Client: The most distinctive residue of this site is a phenylalanine, set among glutamates on a helix of the target, a bacterial shikimate kinase. The binder is a 69-residue miniprotein.

Target: MRNIILCGFMGCGKTTVGQHLARLTGLSYVDLDAEIEFEQGVPIPEIFAAQGEPYFRDLEHQAVKRLAGRSRCVVSTGGGALTFRRNIDALSREDLVVFLDAAFPICYQRIRWSDRPIVQSSTPEELYALFEARRTCYLEASSFTVDASQTVAQIAGEIAARYRCMDWEKA

Starting binder: SESEEARRRRRRLKALYRELYEKYLERFDVSPEERASIRADLDRIDAMDDGDLAALRREIKRRGARLAQ

Here is the predicted structure of the unmutated complex.
């Protein structure tokens, strides 16, 4: 059984959609950033402050690599995870990679007060430039794109239908 | 004699570990037994000394290792 891997810009709804989708499909929910935090024993902002972004990106790469040995999970990835080629290349070809495509104003409204390092260090204009650059990465990483302006139930339903269709094709 | 900086660091660690445990309960399925254990730690975290906090961090990391399996 395959995993469902969710990618998209920070604030696009990966956690909410991921949790709903896991309940709908009976798959286990995984928050990749939270797993990194628990493995390190500290929140991600502390990792950035103490050891820097390259160190975090290596932890993230190891976490992505482990997904290839896992199955039957809905995985929410951090906003930067699937913007690096080494991470995209580490995913199993059997996994369904879904891009949650939300407009920048929607994402920005959700994240502008967060303690995420990149949000703390960026102007709105810099965040928009990052959003546009990363959108190309998410499109390249994914095999299925969903309009994330829909309701959580509609988004999850679309993904679940696509996932079940892939299982029939593989059999 | 314990410095004011040491006391601030301890308070910060307590806040960080509380945050991680609350996130664990929110983001992952945990057994009733594991939930009760986490709640017990959360209830007494303000009274923990440095040794207790070191043990708590080791437990948090042990739980995290199981998630990756």
């Amino acid at each position: 059984m395959r995993n469902i891997i969710l990618c998209g810009f920070m604030g696009c709804g990966k956690t909410t959609v991921g949790q709903h989708l896991a309940r709908l499909t009976g798959l286990s929910y995984v928050d990749l950033d939270a797993e990194i935090e628990f493995e390190q024993g500290v929140p991600i902002p502390e990792i950035f402050a103490a050891q820097g972004e390259p160190y975090f990106r290596d932890l993230e790469h190891q976490a992505v690599k482990r997904l290839a040995g896992r199955s039957r999970c809905v995985v929410s990835t951090g906003g930067g995870a699937l913007t690096f080629r080494r991470n995209i290349d580490a995913l199993s070809r059997e996994d369904l990679v879904v891009f949650l495509d939300a407009a920048f104003p929607i994402c920005y409204q959700r994240i502008r007060w967060s303690d995420r390092p990149i949000v703390q260090s960026s102007t709105p204009e810099e965040l928009y430039a990052l959003f546009e650059a990363r959108r190309t990465c998410y499109l390249e990483a994914s095999s299925f794109t969903v309009d994330a302006s829909q309701t959580v139930a509609q988004i999850a339903g679309e993904i679940a239908a696509r996932y079940r269709c892939m299982d029939w094709e593989k059999a | 004699s314990e410095s004011e900086e040491a006391r601030r660091r301890r308070r910060r660690l307590k806040a960080l570990y509380r945050e991680l445990y609350e996130k664990y309960l929110e983001r992952f399925d945990v057994s009733p037994e594991e939930r009760a254990s986490i709640r017990a730690d959360l209830d007494r975290i303000d009274a923990m000394d440095d040794g207790d906090l070191a043990a708590l961090r080791r437990e948090i990391k042990r739980r995290g290792a199981r998630l990756a399996q």

Consultant: Every structure and outcome here, including any effect on binding, is a computed prediction, not a measurement. The starting design has no reliable pose, and it is the first incumbent, the best design so far, against which a mutant is judged.

Client: What does Ala68Lys do, at the end of the binder's third helix?

Consultant: It ranks about level and is not kept. Neither version docks convincingly, so there are no contacts to interpret.

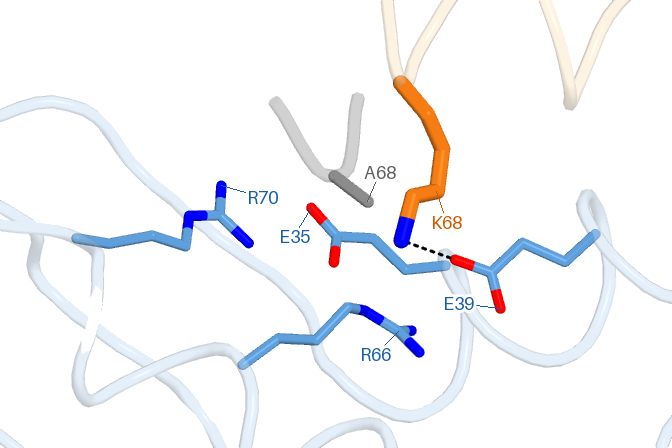
Ala68Lys near target Glu35, Glu39, Arg66 and Arg70, with the old side chain gray, the new one orange and target residues blue. The close-ups each come from a single predicted structure, whose polar contacts are dashed; only those that persist from model to model count as bonds in the text.

Client: And Leu20Gln, in the first helix?

Consultant: That mutant ranks lower. A greasy side chain becomes polar, but with both poses uncertain, the cause is unclear.

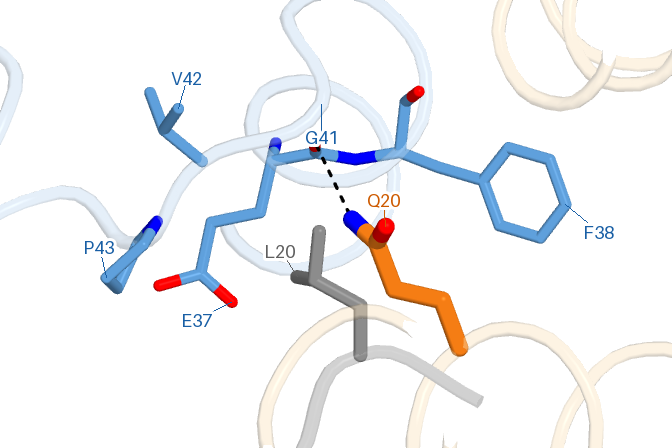
Leu20Gln with target Glu37, Phe38, Gly41, Val42 and Pro43.

Client: How does Leu16Ile fare, a turn earlier?

Consultant: It ranks higher and becomes the incumbent. A credible pose appears, with Ile16 resting against the target's Pro43 and Glu46. Isoleucine branches closer to the backbone than leucine, which may suit the proline ring.

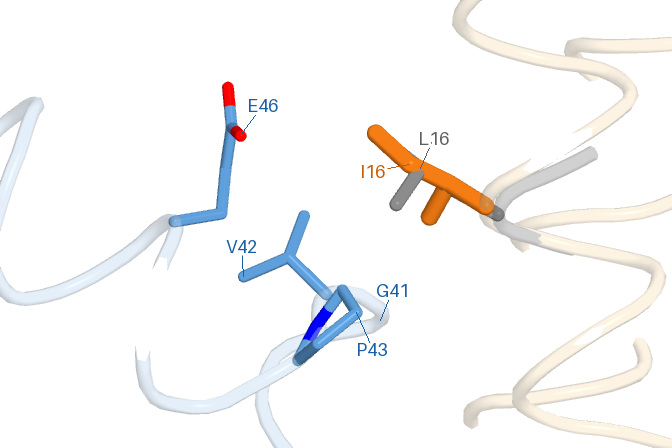
Leu16Ile with target Gly41, Val42, Pro43 and Glu46.

Client: What about Tyr24Met, also in the first helix?

Consultant: This ranks far higher and is carried forward. Both side chains touch the target's Phe38, but the third helix's contacts shift: binder Leu67 trades target Glu35 for Phe38, and binder Ile60 leaves that ring. Slim, flexible methionine probably fits around Phe38 more easily than a rigid tyrosine.

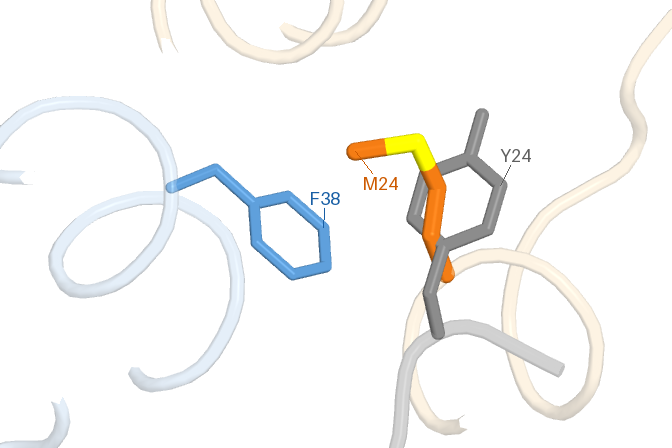
Tyr24Met with target Phe38.

Client: Its neighbor, Lys23Arg?

Consultant: The mutant ranks far lower. Lys23 lies against target Ala34 and forms a salt bridge with Glu37, whereas arginine leaves the pose uncertain. The charge is unchanged, so the broader tip of arginine may be the difficulty.

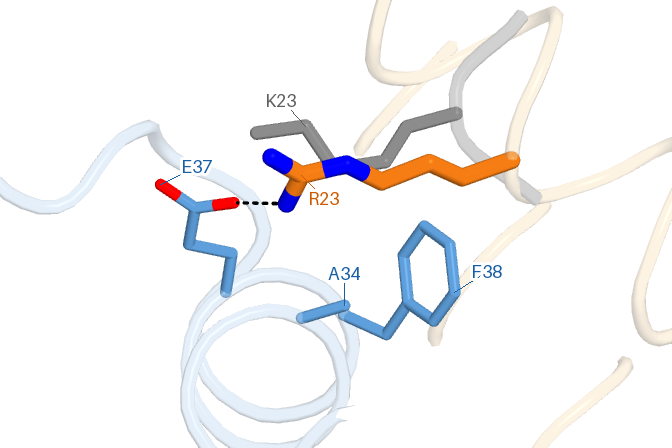
Lys23Arg with target Ala34, Glu37 and Phe38.

Client: What happens with Arg27Tyr, late in that helix?

Consultant: It falls far below the incumbent. Arg27 touches target Thr15 and Asp31 and makes a salt bridge with the aspartate. Neutral tyrosine cannot replace that pairing, and no dependable pose emerges.

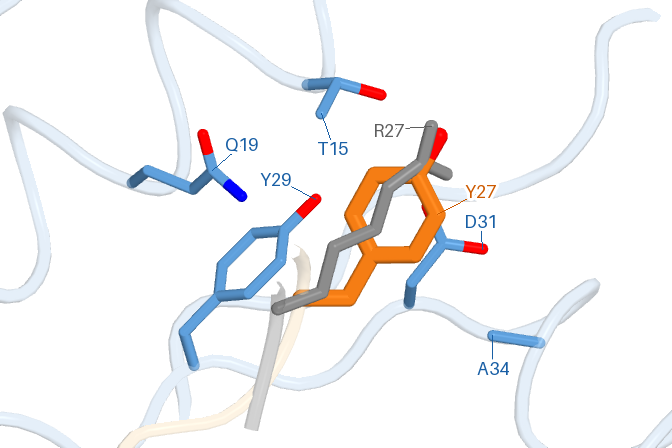
Arg27Tyr with target Thr15, Gln19, Tyr29, Asp31 and Ala34.

Client: And Arg27Glu?

Consultant: Far lower too, with no clear placement. The substitution would put a negative charge opposite the target's Asp31. Together, these mutants suggest that the position needs a positive charge.

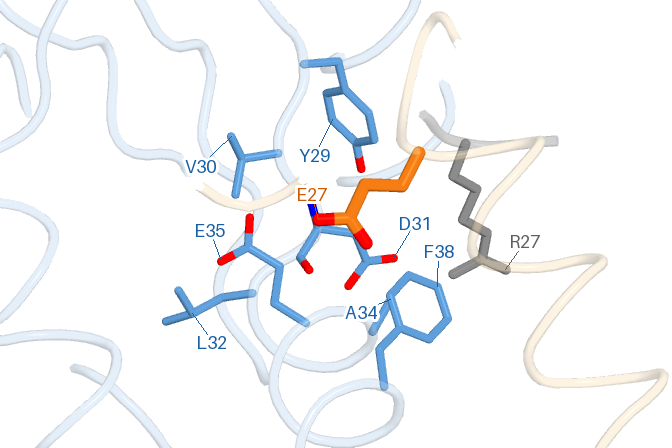
Arg27Glu laid onto the earlier design's pose, with target Tyr29, Asp31, Ala34, Glu35 and Phe38.

Client: How does Met24Glu compare?

Consultant: It ranks much lower, and the docking becomes unreliable. Methionine offers the target's Phe38 a nonpolar surface. Glutamate has similar reach, but burying its charge against an aromatic ring on an acidic helix is likely to be costly.

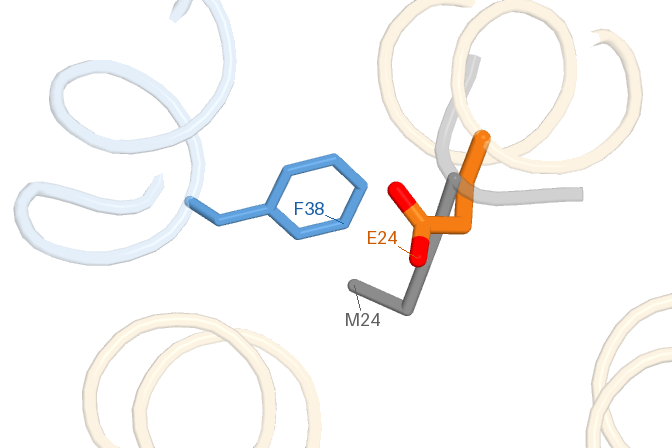
Met24Glu with target Phe38.

Client: What of Phe28Gln, in the loop after the first helix?

Consultant: The ranking drops far lower. Binder Phe28 spreads over target Asp31, Ala34, Glu35 and Phe38, while the glutamine mutant finds no trustworthy pose. A smaller, polar side chain presumably cannot cover that surface as the ring does.

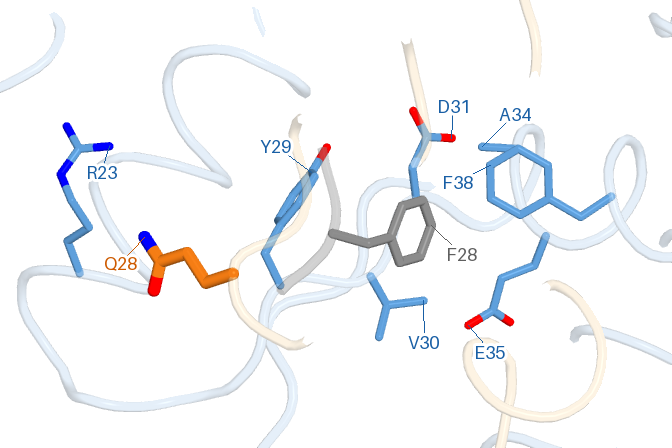
Phe28Gln laid onto the earlier design's pose, with target Asp31, Ala34, Glu35 and Phe38.

Client: And Arg12His, earlier in the first helix?

Consultant: It ranks higher and takes over as incumbent. Arginine's salt bridge with target Glu46 becomes a hydrogen bond from histidine, and binder Leu20 gains contact with target Glu37. The shorter side chain may let the helix settle better, although the contacts alone do not establish why.

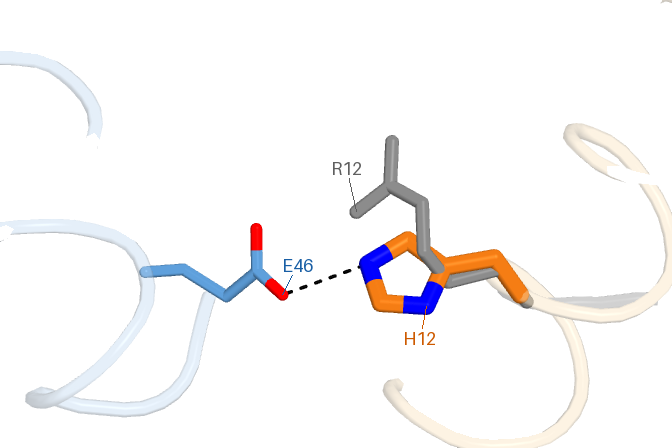
Arg12His with target Glu46.

Client: With His12 in place, what does Arg27Tyr do?

Consultant: It again ranks far lower. Arg27 still pairs with target Asp31 in the incumbent, and the tyrosine mutant loses both that salt bridge and a definite pose.

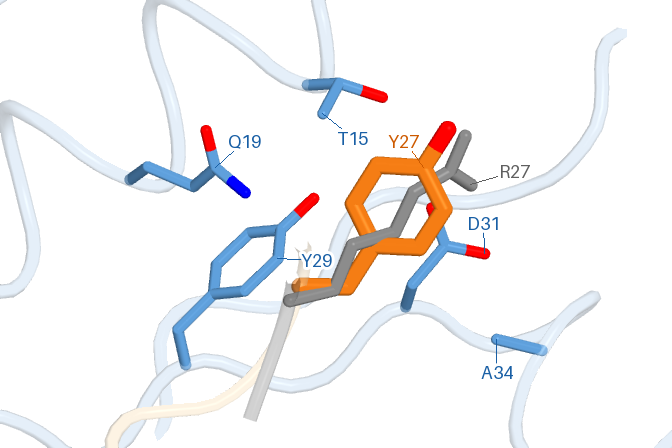
Arg27Tyr with target Thr15, Gln19, Tyr29, Asp31 and Ala34.

Client: How about Arg57Leu, in the third helix?

Consultant: This one ranks higher, so it is the new incumbent. Arginine hydrogen-bonds to the backbone of target Gln40; leucine instead sits against Gly41, and binder Lys61 loses touch with Gln40. Glycine leaves its stretch of backbone exposed, and covering it with a nonpolar group may be worth more than the hydrogen bond.

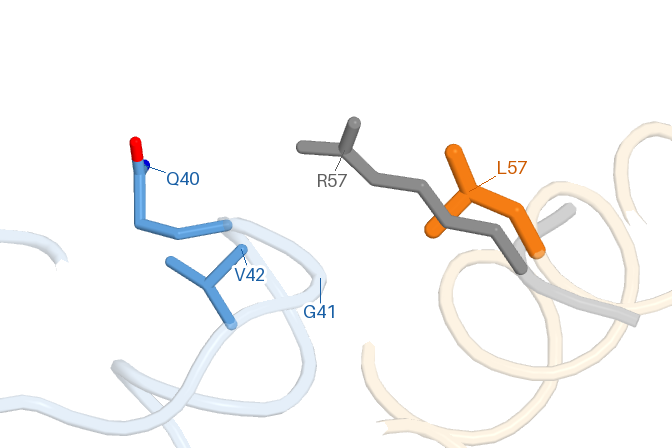
Arg57Leu with target Gln40, Gly41 and Val42.

Client: And Lys23Arg on this background?

Consultant: Far lower once more, without a reliable pose. Lys23 now lies along target Phe38 as well as Ala34 while pairing with Glu37. Its narrow chain and compact charged tip seem to matter together.

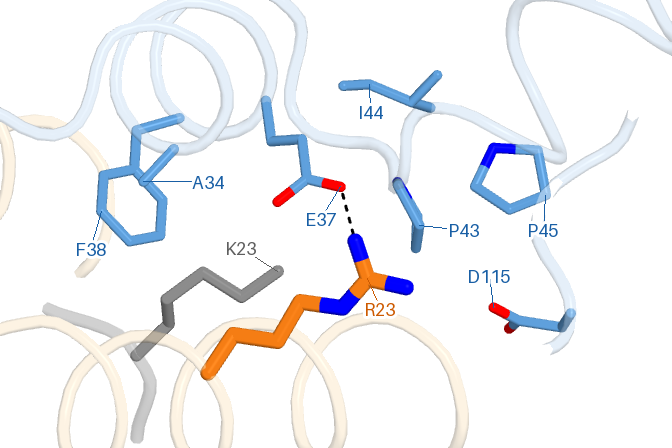
Lys23Arg with target residues including Ala34, Glu37, Phe38 and Pro43.

Client: Where does Arg27Tyr land with Leu57 present?

Consultant: It ranks far lower here as well. This time it docks, with tyrosine against target Thr15 and Asp31, but the salt bridge is gone, as is binder Leu67's backbone hydrogen bond to target Arg70. Touching Asp31 apparently does not replace pairing with its charge.

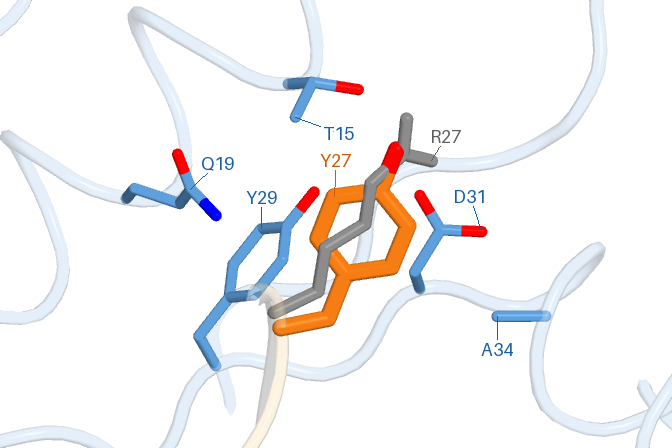
Arg27Tyr with target Thr15, Gln19, Tyr29, Asp31 and Ala34.

Client: What does Leu67Glu do, near the end of the third helix?

Consultant: The mutant ranks much lower, and its placement is uncertain. Leu67's link to target Arg70 is a backbone hydrogen bond, which glutamate could in principle keep, so that contact does not explain the result. Extra negative charge near an acidic surface is one possibility.

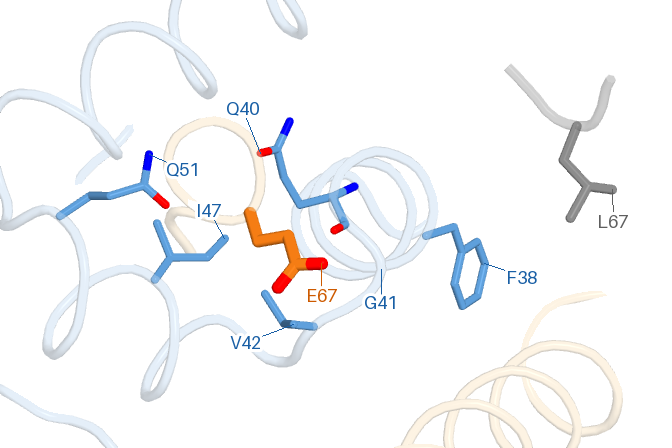
Leu67Glu laid onto the earlier design's pose, with target Phe38, Gln40, Gly41 and Val42.

Client: And Met24Tyr, restoring the starting residue?

Consultant: That ranks far lower. Tyrosine still meets target Phe38, and binder Ile60, Leu67 and Ala68 gain contacts with target Phe38, Glu35 and Arg66, respectively. However, binder Phe28 loses target Asp31, and binder Lys61 loses target Glu39. The bulkier ring seems to rearrange the interface, and the new contacts do not compensate.

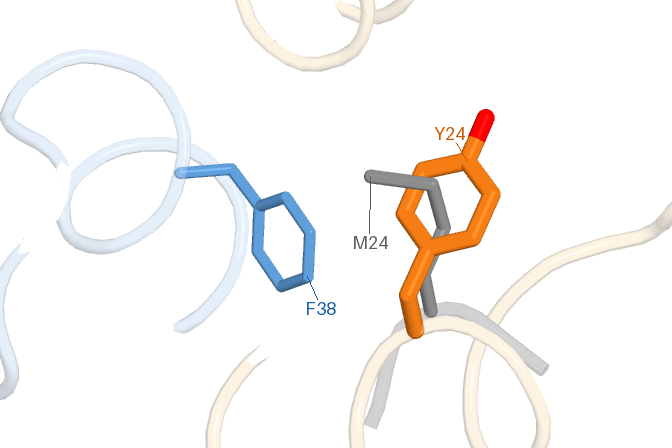
Met24Tyr with target Phe38.

Client: What about Leu20Tyr?

Consultant: It comes out far lower, with no convincing pose. Leu20 nestles among target Glu37, Phe38, Gly41 and Val42, where the helix runs into a loop. Since glutamine also ranks lower here, the spot probably suits a medium-sized, wholly nonpolar side chain.

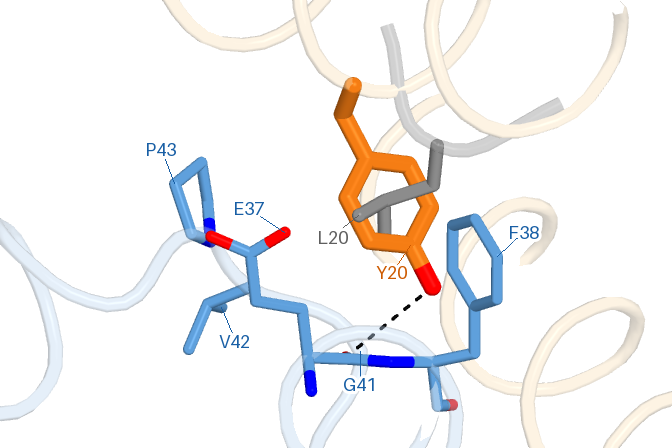
Leu20Tyr with target Glu37, Phe38, Gly41, Val42 and Pro43.

Client: Which design is best overall?

Consultant: The one carrying Arg12His, Leu16Ile, Tyr24Met and Arg57Leu. It ranks far higher than the start, and its interface is predicted with confidence.

Final binder: SESEEARRRRRHLKAIYRELYEKMLERFDVSPEERASIRADLDRIDAMDDGDLAALLREIKRRGARLAQ

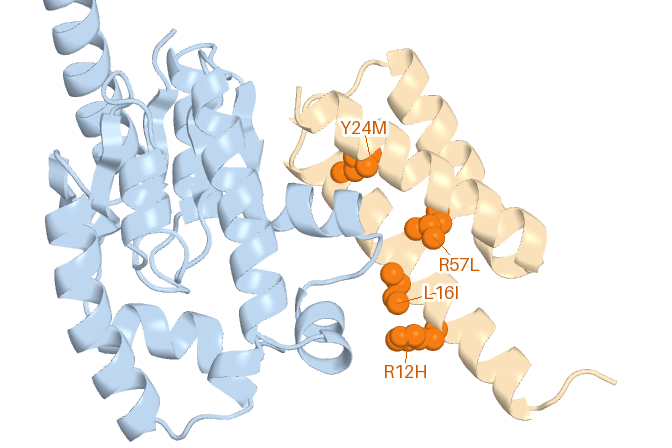
The final complex, with the target pale blue, the binder pale orange and side chains that differ from the start as orange spheres.

Client: So what does this target want from a binder?

Consultant: The predictions favor a nonpolar cluster around the target's Phe38: a medium-sized leucine at binder position 20, a flexible methionine at 24 and an aromatic ring at 28. Beside it, they favor positive charges, with Lys23 pairing with target Glu37 and Arg27 with target Asp31. Toward the edge, they prefer His12 hydrogen-bonding to target Glu46, Ile16 on target Pro43 and Leu57 over target Gly41.

They argue against tyrosine or the polar replacements tried at binder positions 20 and 24, glutamine at 28, glutamate at 67 and loss of the positive charge at 27. Even arginine for lysine at 23 is disfavored, so a side chain appears to need the proper shape as well as the proper charge.